Designing an antibody against CbpA

The target is the bacterial DnaJ-class molecular chaperone CbpA: MELKDYYAIMGVKPTDDLKTIKTAYRRLARKYHPDVSKEPDAEARFKEVAEAWEVLSDEQRRADKC

The starting antibody Fv, with its heavy chain (HC) and light chain (LC) each numbered sequentially, is: VH: EVQLEESGPELVRPGTSVKISCKASGYTFTDYGMGWVKQRPGHGFEWIGDINTDEGYITNNEKFRGKAILTADTSSSTAYMQLSSLTSEDSAVYFCARTDDEVDGYDYWGQGTSVTVSS VL: DIVLTQAAFSNPVTLGASASISCRSSKSTNDPLDPQFIYWYLQKPGQSPQLLIYQDTDRFSGAPDRFSGSGSGTDFTLRISRVEAEDVGVYYCAQFGILSITFGGGTKLEIK

Backbone model:
């Protein structure tokens, strides 16, 4: 899956800073969290969002260090 | 001007229930969530839970599962917290607080509701 | 469970001096599975909490610019430059996770 697809999954832009991406992840994760969500396919959506965050957070952290 | 007005102080007996209201004004109620927080002297603040005021889904602190029931009435822009099976441990000041997506946390708080459970 | 540790009292400061309030977390805000933010609240005597700093470092609307937040990971600091009499109260850090919120025990600002 390309990085462009991860940004779309999170509903953020590649130009957004880590804080904005982190905020978007937290909101989506809260909505689809399997312990609390009543959304259909919550577990699948949660895994999708968590994967996107894991990839995007590493890339942003590396950029911030450089 | 964002305002959260909580219901007045409660003096109640053990084993009963109380329902605290939090009336919101100055903003679109369903655009923001509502959280509830307990404050006791010597124990600081304890998070109780949050409710999505639009869809009604709730995130609870496990310690308050079965103790606190959160609801929201969009027609009156009012959030509610019902505390059940009251004991002296429930004597506290209870705050409602608005959650904002940009802040990603509590931005504005109600004035607090004092609950006193007489033993 | 997350624990936020604050000293109960600040070192007393004179009016106009700077103060720093520390908050130490038992759980890193950089945990990629449960990313957290630190918030700072002031509760003045007899009042409800008011937000000063959100998301680690951002100043909330209406908070005086003499308040600033810093830190990362597990160690966070609220700085107050040019302390004024109206700054008296208890300062709480809070850690906002995905499904949980934890508050520090509060630090009372003392003016000598």
């Amino acid at each position: 899956m390309e990085l462009k697809d991860y940004y779309a999954i999170m509903g953020v832009k590649p130009t957004d800073d880590l804080k904005t991406i982190k905020t978007a992840y937290r909101r989506l994760a809260r909505k689809y969290h399997p312990d609390v969500s009543k959304e259909p396919d919550a577990e699948a959506r949660f895994k999708e969002v968590a994967e996107a965050w894991e990839v995007l957070s590493d890339e942003q952290r590396r950029a911030d260090k450089c | 001007e964002v305002q959260l007005e909580e219901s007045g102080p409660e003096l109640v007996r053990p084993g009963t229930s109380v329902k605290i209201s939090c009336k919101a004004s100055g903003y679109t109620f369903t655009d923001y969530g509502m959280g509830w927080v307990k404050q006791r002297p010597g124990h600081g603040f304890e998070w109780i839970g949050d409710i999505n005021t639009d869809e009604g889904y709730i995130t609870n602190n496990e310690k308050f599962r079965g103790k606190a029931i959160l609801t929201a009435d969009t027609s009156s822009s009012t959030a509610y917290m019902q505390l059940s099976s009251l004991t002296s441990e429930d004597s506290a000041v209870y705050f409602c607080a608005r959650t904002d997506d940009e802040v990603d946390g509590y931005d504005y708080w109600g004035q607090g509701t004092s609950v006193t459970v007489s033993s | 469970d997350i624990v936020l540790t604050q000293a109960a009292f600040s070192n007393p400061v004179t009016l106009g001096a700077s103060a720093s309030i520390s908050c130490r977390s038992s759980k890193s805000t950089n945990d990629p599975l449960d990313p957290q933010f630190i918030y700072w609240y002031l509760q003045k005597p007899g009042q409800s909490p008011q937000l000063l700093i959100y998301q680690d470092t951002d100043r909330f609307s209406g908070a005086p610019d003499r308040f600033s937040g810093s830190g990362s990971g597990t160690d966070f600091t609220l700085r107050i430059s040019r302390v004024e009499a109206e700054d008296v109260g208890v300062y709480y850090c809070a850690q906002f996770g995905i499904l949980s919120i934890t508050f520090g025990g509060g630090t009372k600002l003392e003016i000598k």

All structures and outcomes here come from computation, and none has been measured in an experiment.

What does HC Y106I do, replacing a CDR-H3 tyrosine that has no steady contact with the target? The modelled interface improves, and this becomes the working design. The isoleucine makes no steady contact either, and HC D101 loses its salt bridge to the target's R27, so the contacts do not explain the gain.

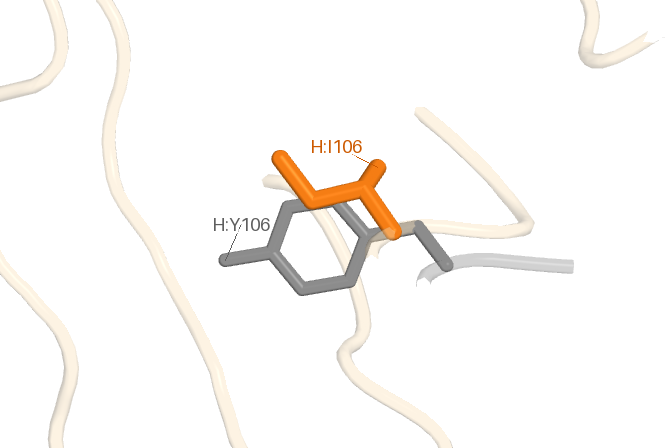
HC Y106I, with no target residue near enough to draw, in the close-up colours of gray for the old side chain, orange for the new and blue for the target. Throughout, dashed lines are the polar contacts of just the one model drawn; only those that persist from model to model count as bonds in the text.

In CDR-L1, the backbone of LC Q36 hydrogen-bonds to the target's K22. How does LC Q36S fare? This design is predicted to bind more tightly, and the edit is carried forward. Serine keeps the same bond, which needs no glutamine side chain. A small polar residue may simply fit this stretch of loop more easily.

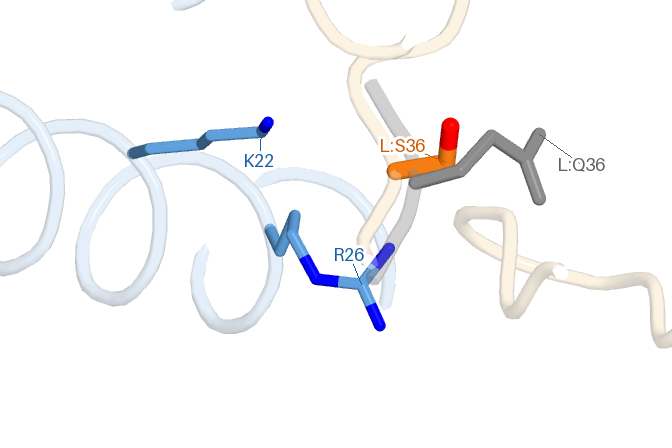
LC Q36S beside the target's K22 and R26.

Does LC I101V matter, at a CDR-L3 position with no steady hold on the target? The prediction hardly moves, and the working design keeps isoleucine. Valine also stays clear of the target, so trimming a methyl group here probably goes unfelt at the interface.

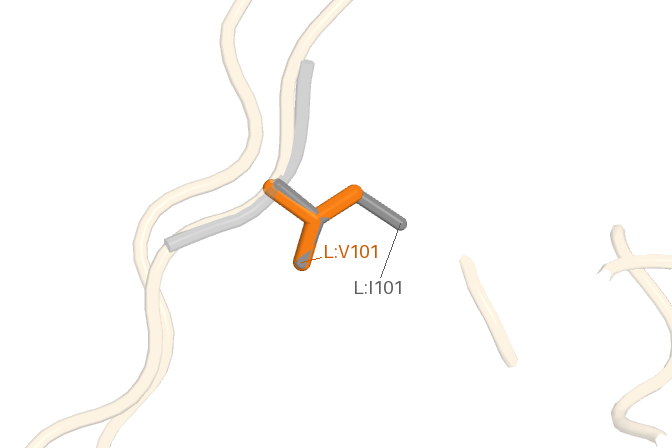
LC I101V, with no target residue close enough to show.

HC Y57, in CDR-H2, packs against K38 in a target loop. What comes of enlarging its ring with HC Y57W? The modelled interface is about as good as before, and tyrosine stays. Tryptophan gives up K38 and only grazes the target's R30, which suggests that the original packing contributes little.

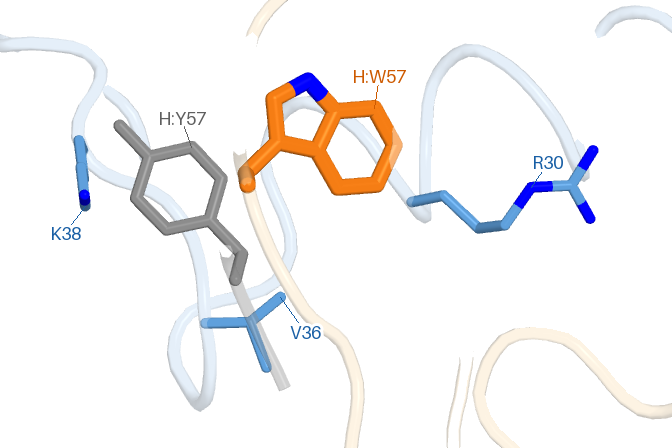
HC Y57W with the target's R30, V36 and K38.

What happens when HC D101Y, LC P35S and LC F37L come together? In the working design, HC D101 hydrogen-bonds through its backbone to the target's R27. LC P35 rests against the target's K22, Y25 and W53, with a backbone bond to R26, while LC F37 lies against K19, K22 and R26.

The modelled interface deteriorates, and all three edits are dropped. The new tyrosine merely brushes R27, serine retains proline's contacts, and leucine no longer reaches K19. Among other shifts, LC Q55 loses its hydrogen bond to the target's T23, and the backbone of LC P32 switches from the target's W53 to Y25. Thinner packing along the target helix may contribute, but no single edit can be blamed.

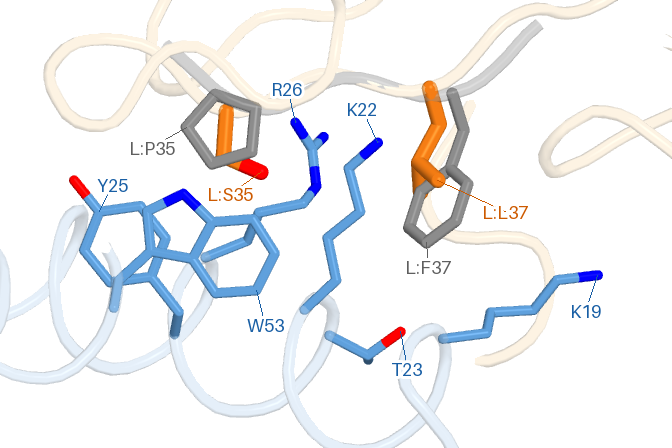
LC P35S and LC F37L among the target's K19, K22, T23, Y25, R26 and W53.

How about HC D101N alone, which removes the charge from the residue whose backbone bonds to the target's R27? Predicted binding is essentially unchanged, so aspartate remains. Asparagine makes the same bond, and the negative charge appears dispensable in this design.

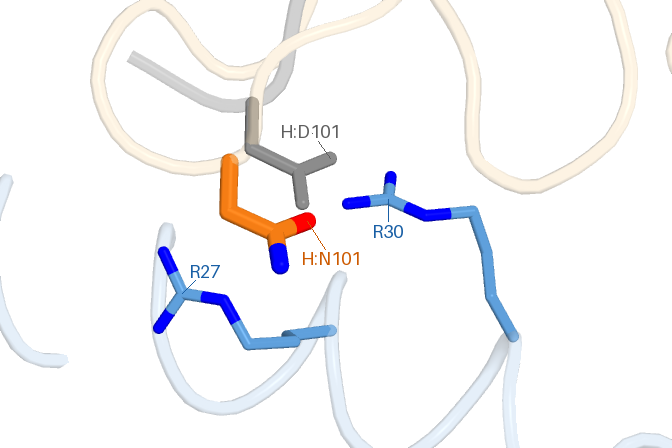
HC D101N near the target's R27 and R30.

LC F96, in CDR-L3, offers a backbone hydrogen bond to the target's R26. What follows from LC F96M? The design performs about the same in the model and is not adopted. Methionine preserves the bond, so the ring seems unnecessary for a contact made by the main chain.

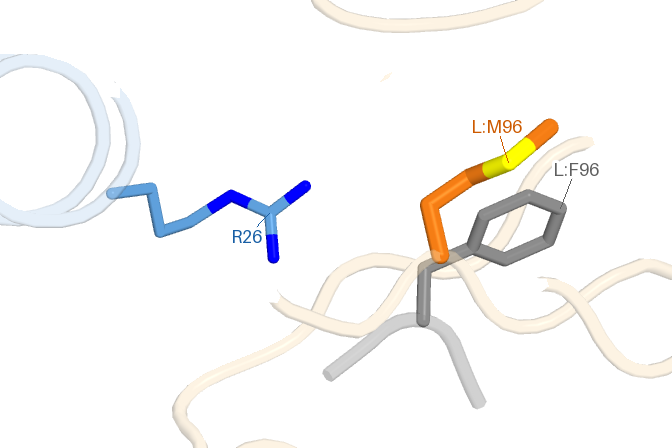
LC F96M next to the target's R26.

What is the combined effect of LC S36P, LC T57A and LC F96Y? The serine and phenylalanine bond through their backbones to the target's K22 and R26 respectively, and LC T57, in CDR-L2, hydrogen-bonds to its K19. The antibody is predicted to bind more weakly, and the working design stands.

Both backbone bonds survive, and LC L33 gains one to the target's Y25, but alanine has no hydroxyl and loses K19. That loss could matter, as could proline's constraint on the loop, though this design cannot separate the effects.

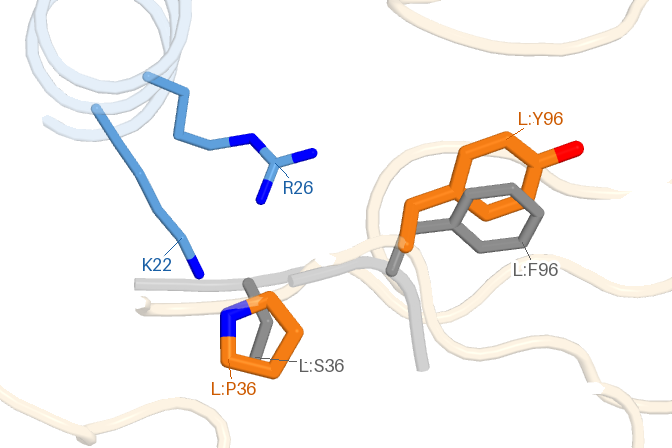
LC S36P and LC F96Y with the target's K22 and R26.

Does HC I58M change anything, given that this CDR-H2 isoleucine only skims the target's V36? The modelled interface holds level, and the edit is left behind. Methionine finds no steady contact, so this position is probably too peripheral to count for much.

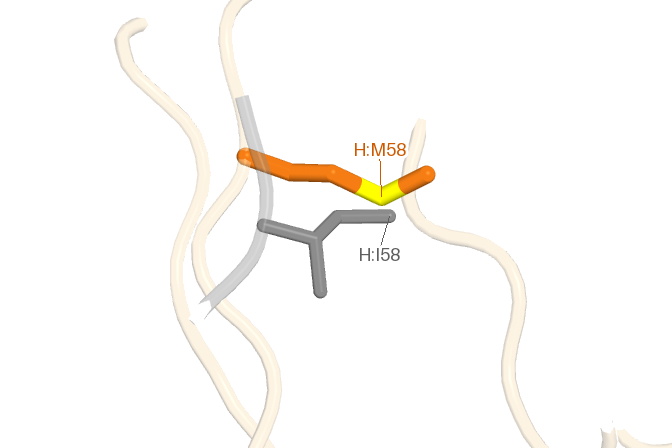
HC I58M, with no target residue within drawing range.

LC S36 still bonds through its backbone to the target's K22. What does the hydrophobic side chain of LC S36V bring? Predicted binding weakens, so serine is retained. The bond itself persists, but its surroundings shift. LC P35 stops packing on K22, LC N30 takes over from LC P32 at the target's W53, and HC Y57 leaves the target's K38.

Since serine does better than both glutamine and valine, a plausible reading is that this position favors a small, unbranched residue that lets CDR-L1 settle against the target.

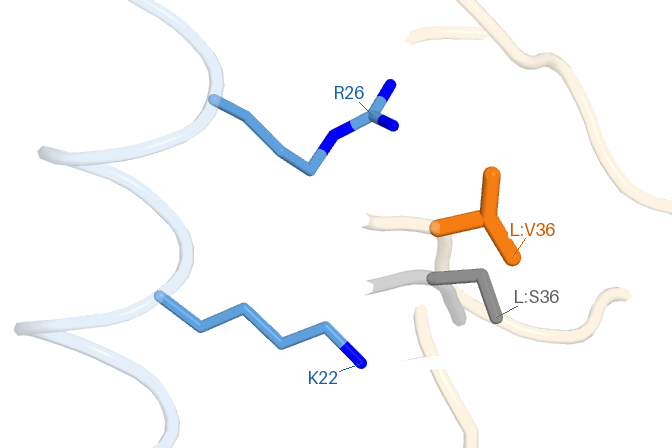
LC S36V alongside the target's K22 and R26.

What about LC F37G, which removes the ring lying against the target's K19, K22 and R26? The modelled interface deteriorates sharply, and phenylalanine stays. Glycine makes no steady contact at all. Lysine and arginine have long hydrocarbon stems beneath their charged tips, and a broad ring can cover several at once. Losing that cover, perhaps along with some loop stiffness, probably accounts for the large drop.

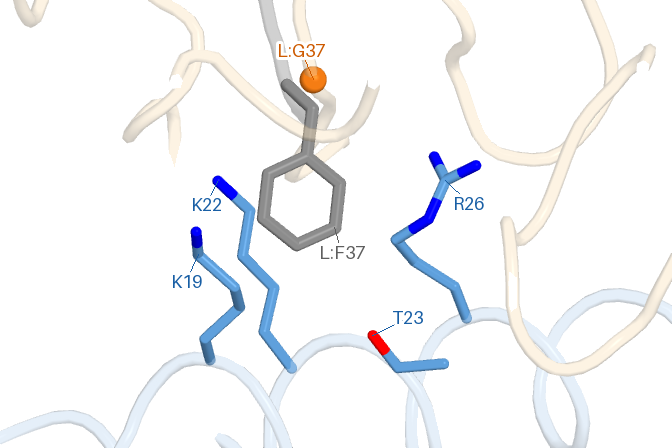
LC F37G facing the target's K19, K22, T23 and R26.

How does the antibody respond to HC Y57T, LC N30D and LC P32I together? HC Y57 packs on the target's K38, while in CDR-L1, LC N30 hydrogen-bonds to the target's K22 and the backbone of LC P32 bonds to its W53. The result is predicted to bind more tightly, and all three edits enter the working design.

Aspartate now forms a salt bridge with K22. Isoleucine keeps the bond to W53 and adds packing against the target's E54, while threonine makes only glancing contact with its V36 and K38. The charge pairing and extra packing are both plausible sources of the gain, but neither is tested in isolation.

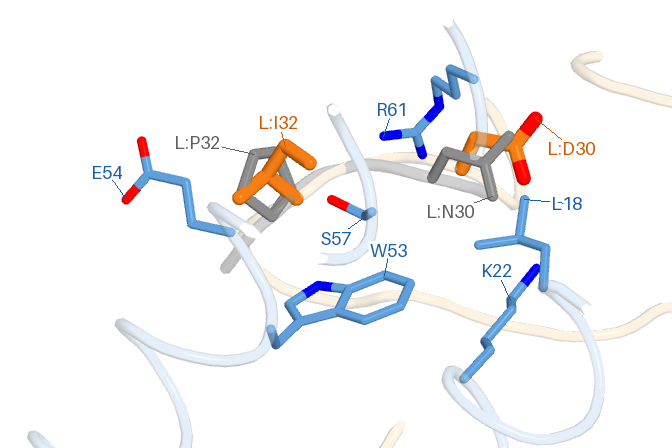
LC P32I and LC N30D amid the target's L18, K22, W53, E54, S57 and R61.

With LC I32 bonded to the target's W53 and packed on its E54, what does the shorter side chain of LC I32V do? There is no appreciable change in the modelled interface, and isoleucine is kept. Valine makes the same contacts, so either branched hydrophobic residue seems able to fill this spot.

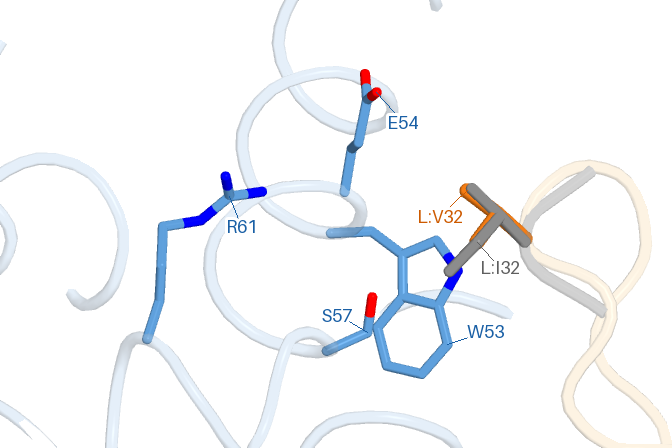
LC I32V by the target's W53, E54, S57 and R61.

LC D58, in CDR-L2, forms a salt bridge with the target's K19. Where does LC D58L leave the design? Predicted binding stays about where it was, and the working design keeps aspartate. Leucine loses the bridge and scarcely reaches K19. If the charges are exposed to water, their pairing may be worth little, since water competes for both.

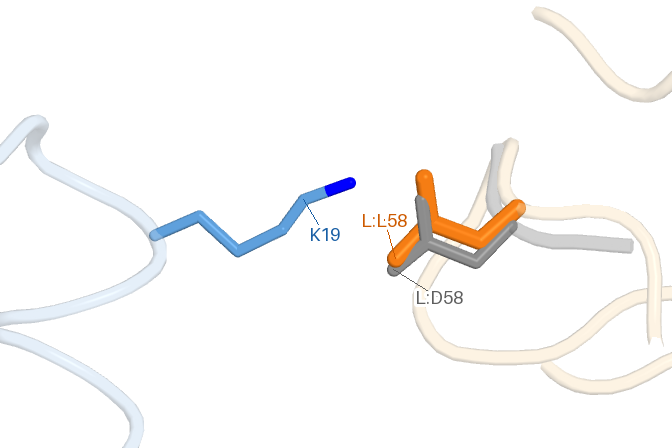
LC D58L with the target's K19.

What results from combining HC E55D, HC T57I and LC P35Y? Both heavy-chain residues lightly touch the target's K38, and HC T57 also skims its V36. LC P35 packs on the target's K22, Y25 and W53 and bonds to R26 through its backbone. The design is predicted to bind more weakly, and none of the edits is kept.

The aspartate remains marginal, the new isoleucine packs on K38, and tyrosine retains proline's partners. However, LC I32 loses its hold on the target's W53 and E54, hinting at a disturbance within CDR-L1.

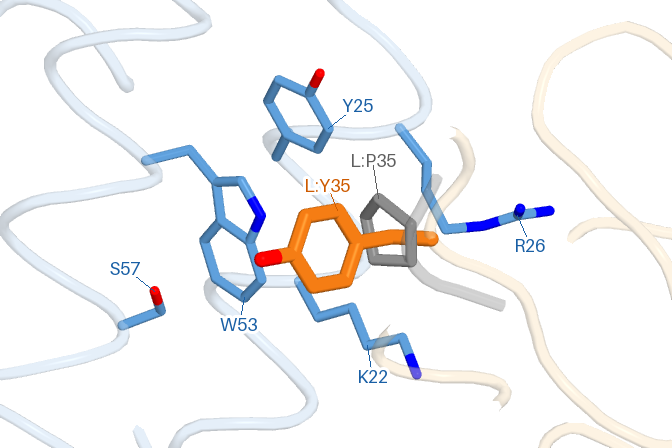
LC P35Y among the target's K22, Y25, R26, W53 and S57.

What does a hydroxyl add in LC F37Y, on the ring that covers the target's K19, K22 and R26? The modelled interface neither improves nor deteriorates noticeably, so phenylalanine remains. Tyrosine preserves the packing and adds hydrogen bonds to the target's T23 and the backbone of K19. These may only repay the cost of taking the hydroxyl out of water, leaving the ring as the main contributor.

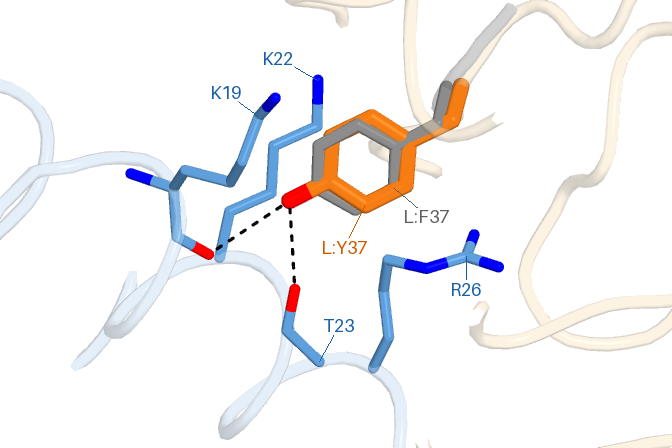
LC F37Y against the target's K19, K22, T23 and R26.

And what does LC P35Y do by itself, replacing the proline that sits against the target's K22, Y25 and W53 and bonds to its R26? The modelled interface deteriorates, and proline stays. Tyrosine keeps those contacts, but LC I32 again comes away from the target's W53 and E54. HC D101 also loses its bond to the target's R27, although HC D104 gains packing on T23.

This edit is therefore enough to dislodge LC I32 without the heavy-chain edits that accompanied it before. Tyrosine's bulk, or the loss of proline's rigidity, probably reshapes the loop.

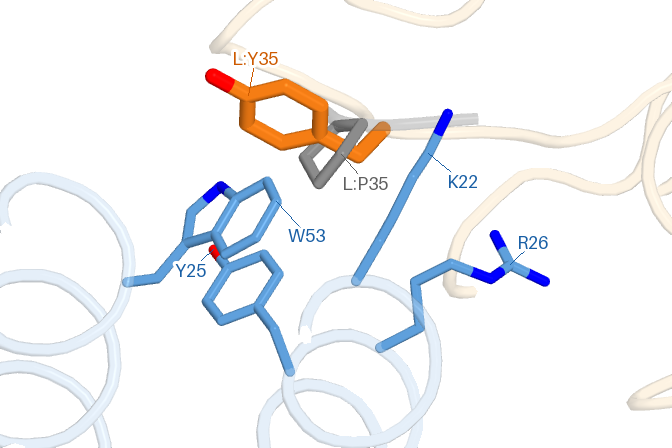
LC P35Y with the target's K22, Y25, R26 and W53.

The best design overall carries HC Y57T, HC Y106I, LC N30D, LC P32I and LC Q36S. It is predicted to bind far more tightly than the starting antibody, and its interface is modelled with confidence.

Its sequence is: VH: EVQLEESGPELVRPGTSVKISCKASGYTFTDYGMGWVKQRPGHGFEWIGDINTDEGTITNNEKFRGKAILTADTSSSTAYMQLSSLTSEDSAVYFCARTDDEVDGIDYWGQGTSVTVSS VL: DIVLTQAAFSNPVTLGASASISCRSSKSTDDILDPSFIYWYLQKPGQSPQLLIYQDTDRFSGAPDRFSGSGSGTDFTLRISRVEAEDVGVYYCAQFGILSITFGGGTKLEIK

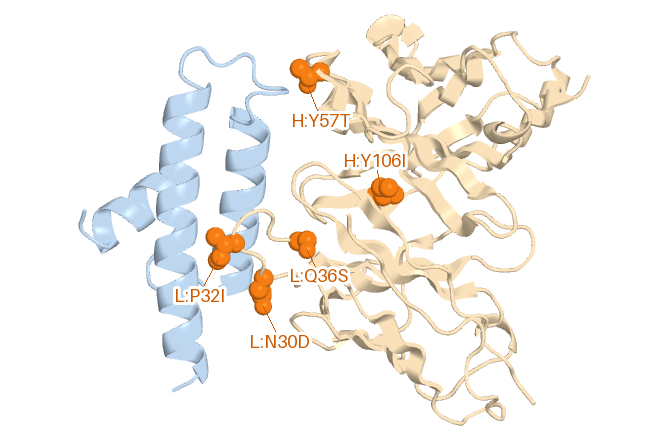
The whole final complex, with the target in pale blue, the antibody in pale orange and the side chains that differ from the start as orange spheres.

What, then, does CbpA want from a binder? The predictions favor covering the basic helical face from its K19 to R30, along with nearby W53 and E54, chiefly with CDR-L1. They favor an aromatic ring at LC 37 over the target's lysine and arginine stems, proline at LC 35 against Y25 and W53, and a small serine at LC 36. Aspartate at LC 30 and isoleucine or valine at LC 32 fit well, though their individual contributions are unresolved. Isoleucine is preferred to tyrosine at HC 106, for reasons the contacts do not reveal.

The best model also has HC D104 salt-bridged to the target's R26 and R30, LC I98 packed on its Y25, A29 and R30, and LC Q55 bonded to its K19 and T23, but no edit probes these positions. The charges at HC 101 and LC 58 and the ring at LC 96 each appear optional. The predictions argue against tyrosine at LC 35, valine at LC 36 and, most strongly, removing the side chain at LC 37.